# Reading an antibody interface on a plasmid stabilization protein

The starting design is an antibody Fv, with a heavy chain (HC) and a light chain (LC), lying across loops and strands of a plasmid stabilization protein from the Microgenomates group. All structures and changes in binding here are computed, not measured.

Target: MYEVKFTPKGKRDLKKLSKDIRSRVVKKLEFYSKEPDPLEFSKPLVDLPPATHRFKVGSYRIAFYIEEKIIFIVRIRHRKDIYR

Starting design: VH: EVQLVESGAEVKKPGASVKVSCKASGYTFTDHAIHWVRQAPGQRLEWMGWIRTFDGATKYSQKFQDRVTITRDTSASTAYMELSSLRSEDTAIYYCARLITYSRHYDEGNLDAYISYWGQGTLVTVSS VL: QSALTQPASVSGSPGQSITISCTGTSSNIGGDNHVSWFQQHPGKAPKLMLYDVSNRPSGVSSRFSGSKSGNTASLTISGLQAEDEADYYCSSLDDSAKIVFGGGTKLTVL

Structure prediction before any mutation:
Amino acid sequence: MYEVKFTPKGKRDLKKLSKDIRSRVVKKLEFYSKEPDPLEFSKPLVDLPPATHRFKVGSYRIAFYIEEKIIFIVRIRHRKDIYR
Amino acid sequence: EVQLVESGAEVKKPGASVKVSCKASGYTFTDHAIHWVRQAPGQRLEWMGWIRTFDGATKYSQKFQDRVTITRDTSASTAYMELSSLRSEDTAIYYCARLITYSRHYDEGNLDAYISYWGQGTLVTVSS
Amino acid sequence: QSALTQPASVSGSPGQSITISCTGTSSNIGGDNHVSWFQQHPGKAPKLMLYDVSNRPSGVSSRFSGSKSGNTASLTISGLQAEDEADYYCSSLDDSAKIVFGGGTKLTVL
Repeated sequence: MYEVKFTPKGKRDLKKLSKDIRSRVVKKLEFYSKEPDPLEFSKPLVDLPPATHRFKVGSYRIAFYIEEKIIFIVRIRHRKDIYR
Repeated sequence: EVQLVESGAEVKKPGASVKVSCKASGYTFTDHAIHWVRQAPGQRLEWMGWIRTFDGATKYSQKFQDRVTITRDTSASTAYMELSSLRSEDTAIYYCARLITYSRHYDEGNLDAYISYWGQGTLVTVSS
Repeated sequence: QSALTQPASVSGSPGQSITISCTGTSSNIGGDNHVSWFQQHPGKAPKLMLYDVSNRPSGVSSRFSGSKSGNTASLTISGLQAEDEADYYCSSLDDSAKIVFGGGTKLTVL
């Protein structure tokens, strides 16, 4: 259906996740990529180019855009950095 | 220095249209959406819509969606807001703005991205 | 009839603390919604005081703080000063990626 690729920043973010969170993110991305319309699981982003949408996995957000049936992962970040 | 400079004040008759421009400088125009917010004299702020400047996608307030069109010209670093079928209650100051709309955890260390910027405002007066 | 409810006015004396509430729903405040606070003096464009509930932009005094509990966001101003007298607006990014403003609160410093 869709292929998933990571930008350099997206790949670095993925590697920084704990093993547990990384596994959940990868499983969710695999699930979304097999859907007829992955955007149905997303919400629009206003202000993070080149990303247009984001997925939610627990407290993490996965910013992405789609080009020619490829989901490009731009960033993976915790929704809230509660300065602790 | 980031600036948003709007076009000058306008006087219109009911039923006419107005198009306000917002020229951005001091940053990469396609990095940030432009919002349009109006304020009638003595009244609250009303959000009208935004344009995502890198691809031109828009989102409009339900109140204005039938009458507002927001566009941009990336080569001119300029956003536009056009409001049609003007009424006297459309008399207001119209601001363009660059707002903060997502978690800053996506954008490490860019302090400029954590500040909102507003145009000087454009007074549009609708009178018969 | 604004989607976010603020008190119409609040007042305080110099040196006191005051709090302005902003109440919405689970779709515009209560979720993981981005909430901002703006200060507006007469004849001026709004100035951002807080973003994402509690973060201060560079140049904003630490006297301004923010929080959120359930469907209510709050702005607290400690050590109240005469220049704090202004209109204050909350805003949020709702679940449909639209901005929603509160009705505004006039702060009077007595």

Numbering runs sequentially along each chain rather than following an antibody scheme. Residues without HC or LC belong to the target.

The HC covers the loop from Leu45 to Thr52, and its CDR-H3 reaches Arg75, Lys80 and Asp81. LC aspartates pair with Lys43, Arg61 and Arg79. Each design below makes two swaps in the template, the best design so far.

## The heavy-chain loops and CDR-L1

Should HC F54V and HC T101W go into affinity maturation? No; they are predicted to undermine binding badly. HC Phe54 rests on Pro49, Pro50 and Thr52, and HC Thr101 on Val46. The variant has no reliable placement. Valine may cover the prolines poorly, or tryptophan may crowd Val46.

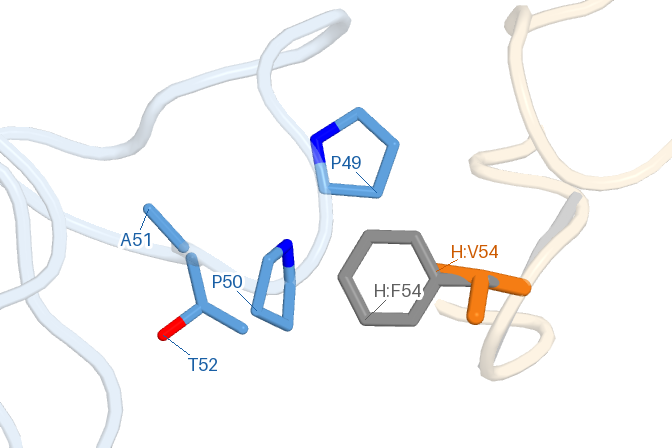
HC F54V near Pro49, Pro50 and Thr52, with the old side chain gray, the new one orange and target residues blue. Dashes in these pictures mark polar contacts in a single prediction; only those that persist from model to model count as bonds in the text.

Do HC E108I and LC D32R enhance binding? No, predicted binding falls. HC Glu108 has no lasting contact, but LC Asp32 forms salt bridges with Arg61 and Arg79. An arginine there would face like charges, which may explain why no dependable pose emerges.

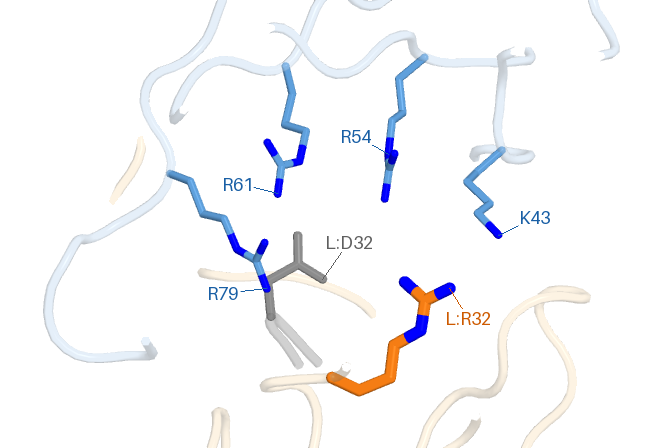
LC D32R near Lys43, Arg54, Arg61 and Arg79.

Would ordering HC R52H with HC S103E give you a better binder? No, a far worse one is predicted, with uncertain docking. HC Arg52 hydrogen-bonds to the backbone of Leu45 and Thr52 and lies against Val46; histidine probably lacks that reach. HC Ser103, in CDR-H3, only grazes Arg79.

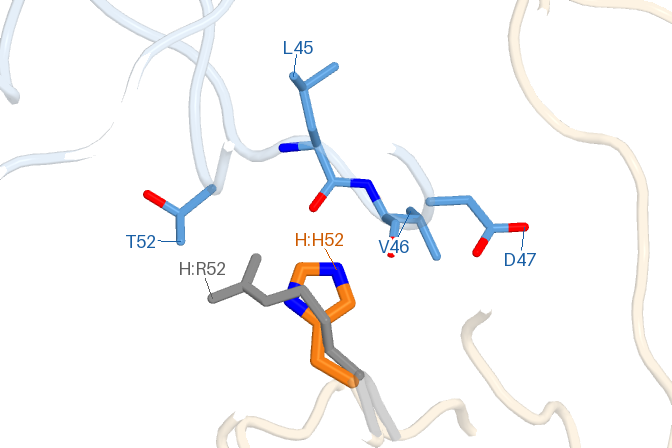
HC R52H, overlaid on the template's pose, near Leu45, Val46 and Thr52.

Are HC Y102W and LC D32Y worth taking into maturation? No; modelled binding drops sharply, and the pose is unresolved. The first swap enlarges a ring that sits on Asp47, and the second removes the charge that pairs with Arg61 and Arg79. Either could be responsible.

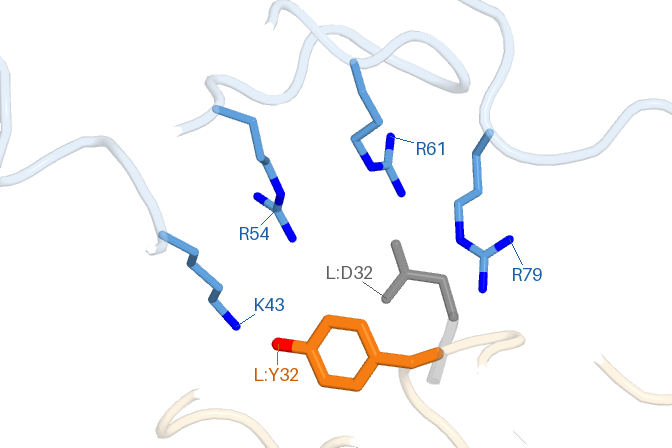
LC D32Y, overlaid on the template's pose, near Arg61 and Arg79.

## The tip of CDR-H3

Do HC R104Y and HC H105W strengthen binding? Yes, they are predicted to, and this design becomes the template. HC Arg104 had no stable partner, whereas tyrosine lies against Arg61 and Arg79 and makes a backbone hydrogen bond with Arg77. HC His105 touched Lys80 and Asp81. As the pose shifts, tryptophan settles among Leu45, Leu48, Arg54, Arg61, Ile62, Ala63, Arg75 and Arg77.

That pocket of hydrophobic groups and long arginine side chains plausibly suits a broad ring. Nearby, HC Tyr106 gains a hydrogen bond to the Asp47 backbone, and HC Asp107 a salt bridge with Arg77.

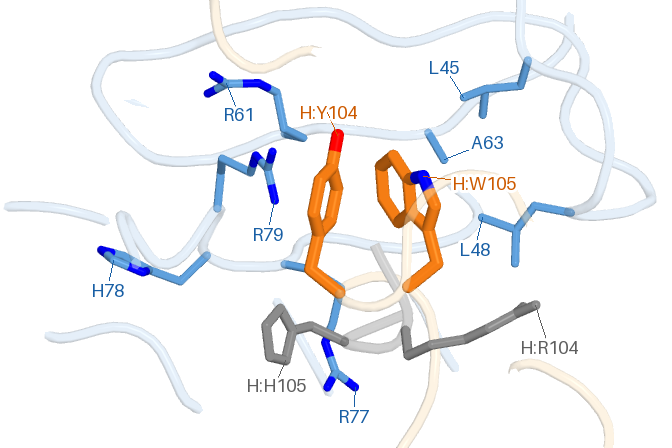
HC R104Y and HC H105W near Leu45, Leu48, Arg61, Ala63, Arg77 and Arg79.

Would HC Y104G with HC W105H make a better binder? No, a worse one is expected. Glycine holds no steady contact, histidine leaves the pocket and merely brushes Lys80, and HC Tyr106 loses its bond to Asp47. The emptied pocket is a likely cause, though both rings change together.

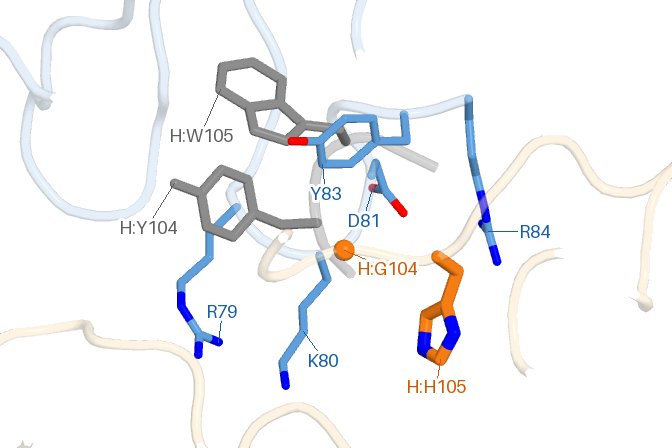
HC Y104G and HC W105H, with the template overlaid on the new pose, near Arg79, Lys80 and Asp81.

## Around Val46, Asp47 and Arg79

Should HC R52H and LC D32Y advance together? No; computed binding suffers greatly, and no convincing pose forms. The template uses HC Arg52 to bond with the Leu45 backbone and LC Asp32 to pair with Arg61. Neither replacement is likely to preserve those links.

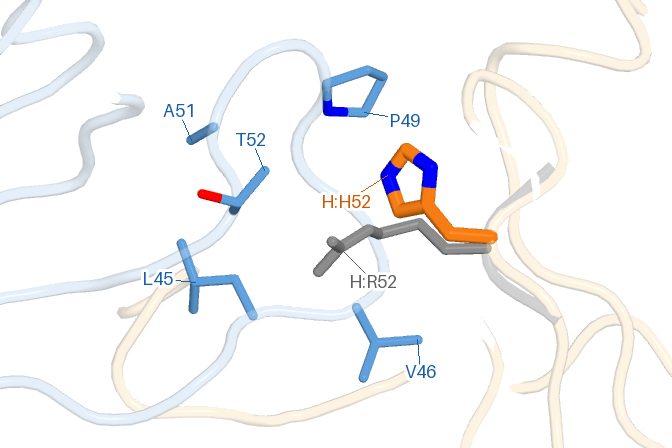
HC R52H, overlaid on the template's pose, near Leu45, Val46 and Thr52.

Does combining HC H32Y and HC Y102D enhance binding? Yes, in the prediction, so both swaps enter the template. In CDR-H1, tyrosine packs against Asp47, which histidine only skimmed. HC Tyr102 had lost its contact in the shifted pose, and aspartate just brushes Leu45. HC Ala33 now also meets Val46, and HC Trp50 meets Pro44, suggesting a snugger fit along this loop.

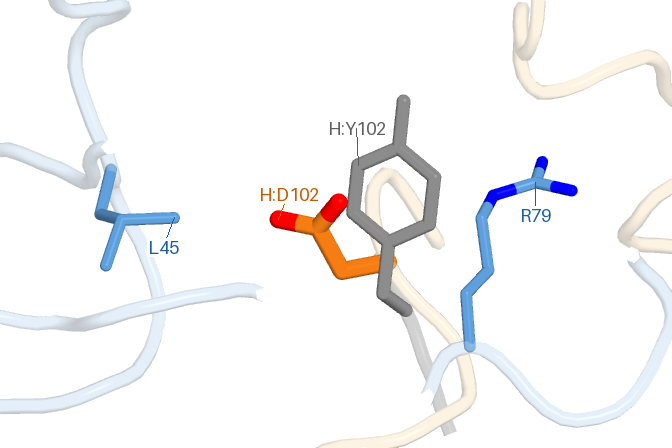
HC Y102D near Leu45 and Arg79.

Would ordering HC L99V with LC A97S get you a better binder? No, the prediction is far worse, with no trustworthy placement. HC Leu99 hardly reaches Asp47, and LC Ala97 rests on Pro44. A hydroxyl may suit the proline poorly, but these contacts do not explain so large a loss.

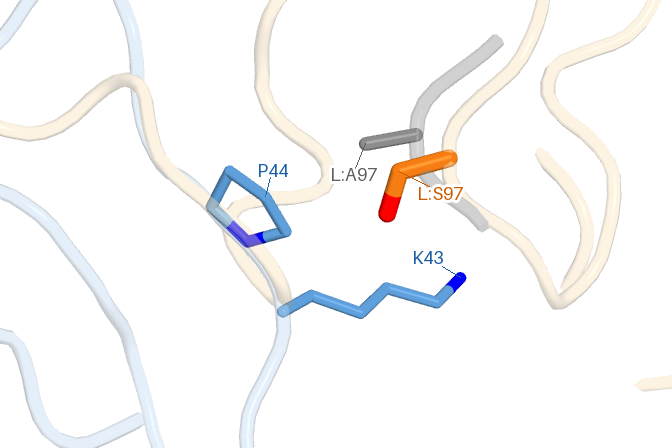
LC A97S, overlaid on the template's pose, near Lys43 and Pro44.

Do HC A33D and HC D102T belong in the maturation round? No; they seem to weaken modelled binding severely and leave the docking uncertain. HC Ala33 fits against Val46 while its backbone bonds to Asp47, so aspartate would probably bring both crowding and repulsion. HC Asp102 has only a glancing contact with Leu45 to lose.

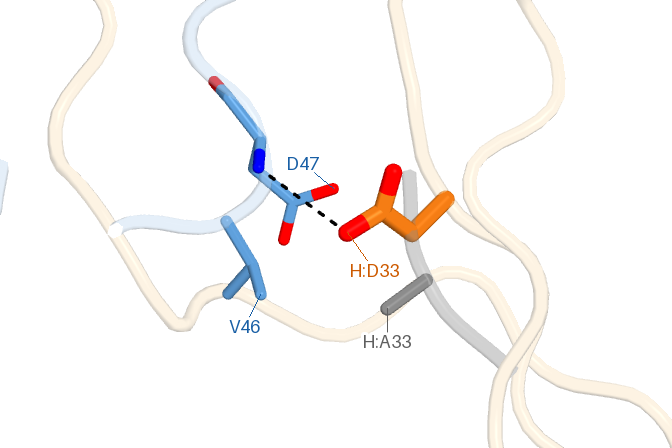
HC A33D near Val46 and Asp47.

Do HC D31L and LC D32H improve binding? No, they reduce predicted binding. HC position 31 only skirts the loop around Asp47 either way. LC His32 gives up the aspartate's salt bridges with Lys56 and Arg61 and drifts to the edge of Asp81, which may be the larger cost. LC Gly31 takes over a backbone bond with Arg79, but HC Trp50 leaves Pro44.

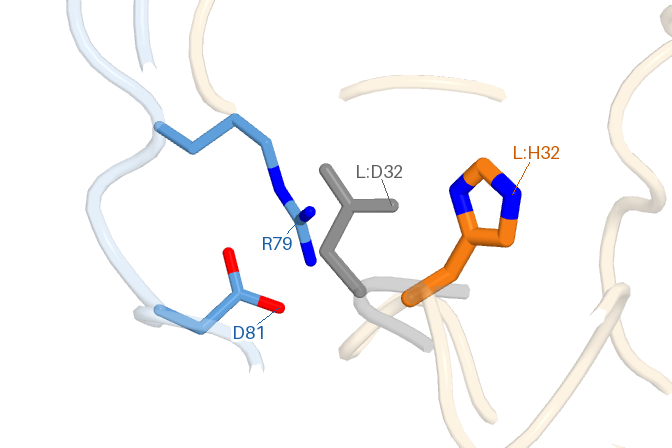
LC D32H, with the template overlaid on the new pose, near Arg79 and Asp81.

## CDR-H3 and the light-chain edge

Would HC Y104P with LC V53H be a better binder? No, an equivalent one is predicted, so the template stays. Proline trades the tyrosine's contacts with Arg61, Arg77 and Arg79 for packing on Ile82. LC position 53 has no regular partner before or after. A ring as large as tyrosine therefore seems dispensable at HC position 104.

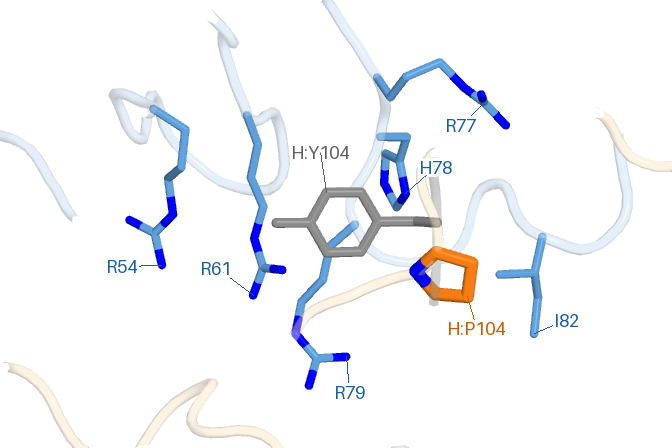
HC Y104P near Arg61, Arg77, Arg79 and Ile82.

Should HC L99F and LC D95E go into maturation? They are optional; computed binding hardly changes, and the template is kept. Phenylalanine still only grazes Asp47, and glutamate stays loosely beside Lys43. The pose moves: HC Ile100 meets Asp47 and HC Asp107 pairs with Arg75, while HC Tyr32, HC Ala33 and HC Trp50 lose packing. Gains and losses appear to cancel.

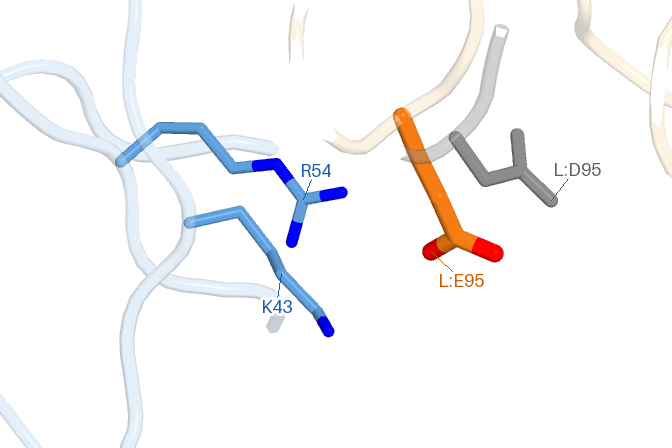
LC D95E, with the template overlaid on the new pose, near Lys43 and Arg54.

Do HC D55F and HC Y104W enhance binding? No, they greatly reduce predicted binding, and the pose becomes unreliable. HC Asp55 sits at the fringe of Thr52 in CDR-H2, and HC Tyr104 lies against Arg61 and Arg79. Both swaps add bulk, and either site may lack room.

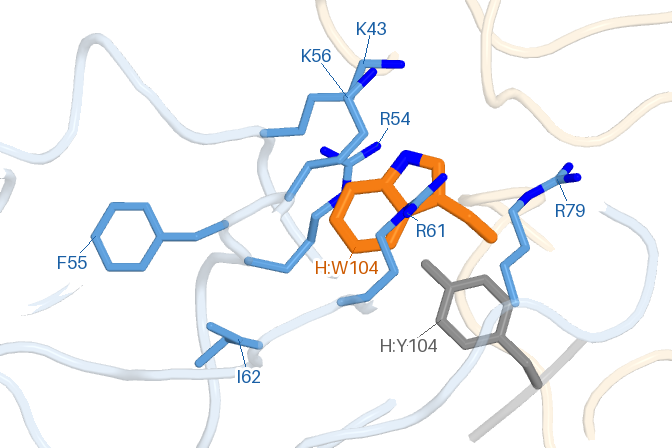
HC Y104W, overlaid on the template's pose, near Arg54, Lys56, Arg61 and Arg79.

Would ordering LC L93E with LC K98R give you a better binder? Yes, a better one is predicted, and it becomes the template. Neither original CDR-L3 residue held a contact, and LC Arg98 still holds none. LC Glu93, however, forms a salt bridge with Lys43, and LC Asn33 gains a hydrogen bond to the same lysine. This probably outweighs the loss of a bond between HC Thr101 and Asp47.

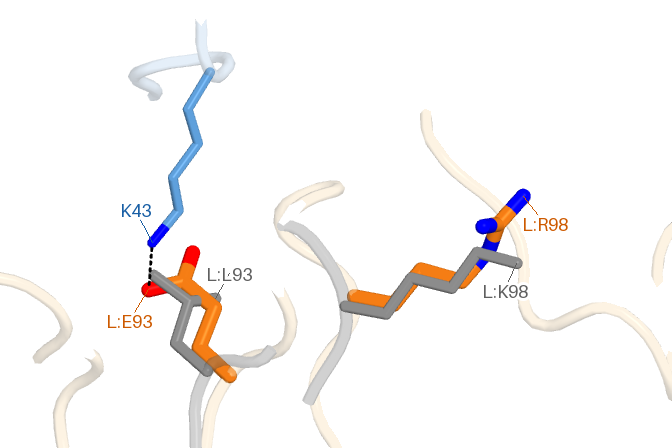
LC L93E and LC K98R, shown with Lys43.

Should HC W105H and LC E93L go forward? No; they are expected to undermine binding heavily. Histidine bonds to the Asp47 backbone but gives up the tryptophan's pocket packing, and HC Tyr106 loses its own bond to Asp47. Leucine abandons Lys43. The two reversions cannot be weighed separately.

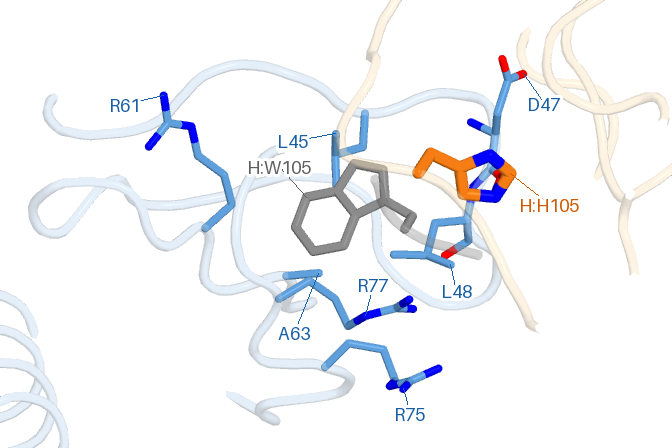
HC W105H near Leu45, Asp47, Leu48, Arg61, Arg75 and Arg77.

Do HC Y104N and LC D32M enhance binding? No, modelled binding declines. Asparagine exchanges packing on Arg61 and Arg79 for hydrogen bonds with Arg77 and His78 and contact with Lys80. Methionine touches Lys56 and Arg79 but cannot form the aspartate's salt bridges. HC Asp102 picks up Arg61, apparently without making up the difference.

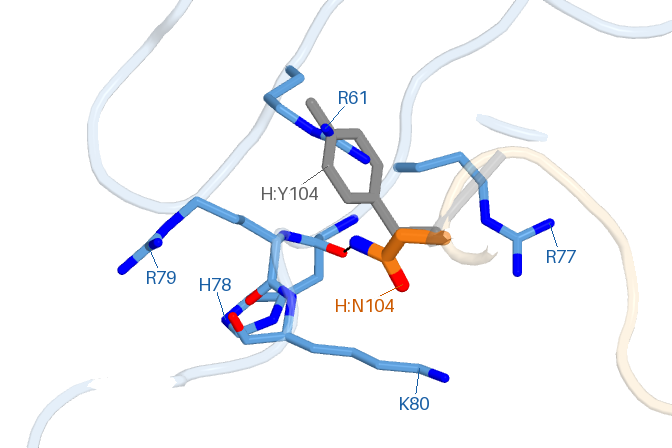
HC Y104N near Arg61, Arg77, His78, Arg79 and Lys80.

## What this target wants

The best design carries HC H32Y, HC Y102D, HC R104Y, HC H105W, LC L93E and LC K98R. Its predicted binding is far better than the starting design's, and its modelled interface is well defined.

Final design: VH: EVQLVESGAEVKKPGASVKVSCKASGYTFTDYAIHWVRQAPGQRLEWMGWIRTFDGATKYSQKFQDRVTITRDTSASTAYMELSSLRSEDTAIYYCARLITDSYWYDEGNLDAYISYWGQGTLVTVSS VL: QSALTQPASVSGSPGQSITISCTGTSSNIGGDNHVSWFQQHPGKAPKLMLYDVSNRPSGVSSRFSGSKSGNTASLTISGLQAEDEADYYCSSEDDSARIVFGGGTKLTVL

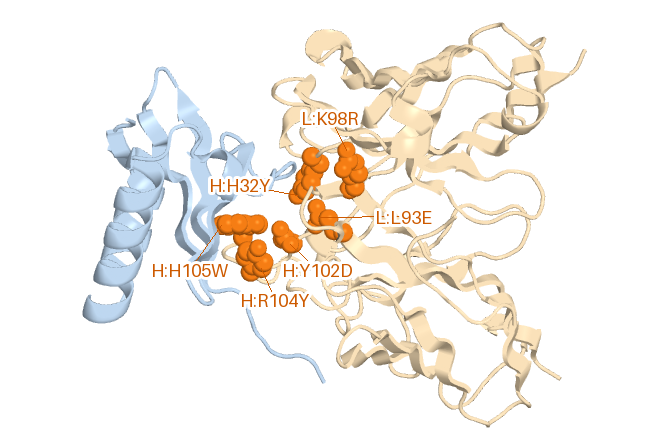
The final complex, with the target pale blue, the binder pale orange and side chains that differ from the start as orange spheres.

The predictions favor tryptophan at HC position 105, filling the pocket between Leu45, Leu48, Ala63 and the surrounding arginines. Tyrosine serves beside it at HC position 104, though proline seems tolerated. They also favor acids facing the basic surface: LC Asp32 at Lys56 and Arg61, LC Glu93 at Lys43, and HC Asp107 at Arg75 and Arg77.

Along the loop from Pro44 to Thr52, the favored design offers the rings of HC Tyr32, HC Trp50 and HC Phe54, the small HC Ala33, and hydrogen bonds from HC Arg52 and HC Tyr106.

Because swaps come in pairs, each warning is an inference. The predictions argue against removing the acid at LC position 32, putting histidine at HC position 52 or 105, shrinking HC Phe54, or placing an acid at HC position 33 beside Asp47.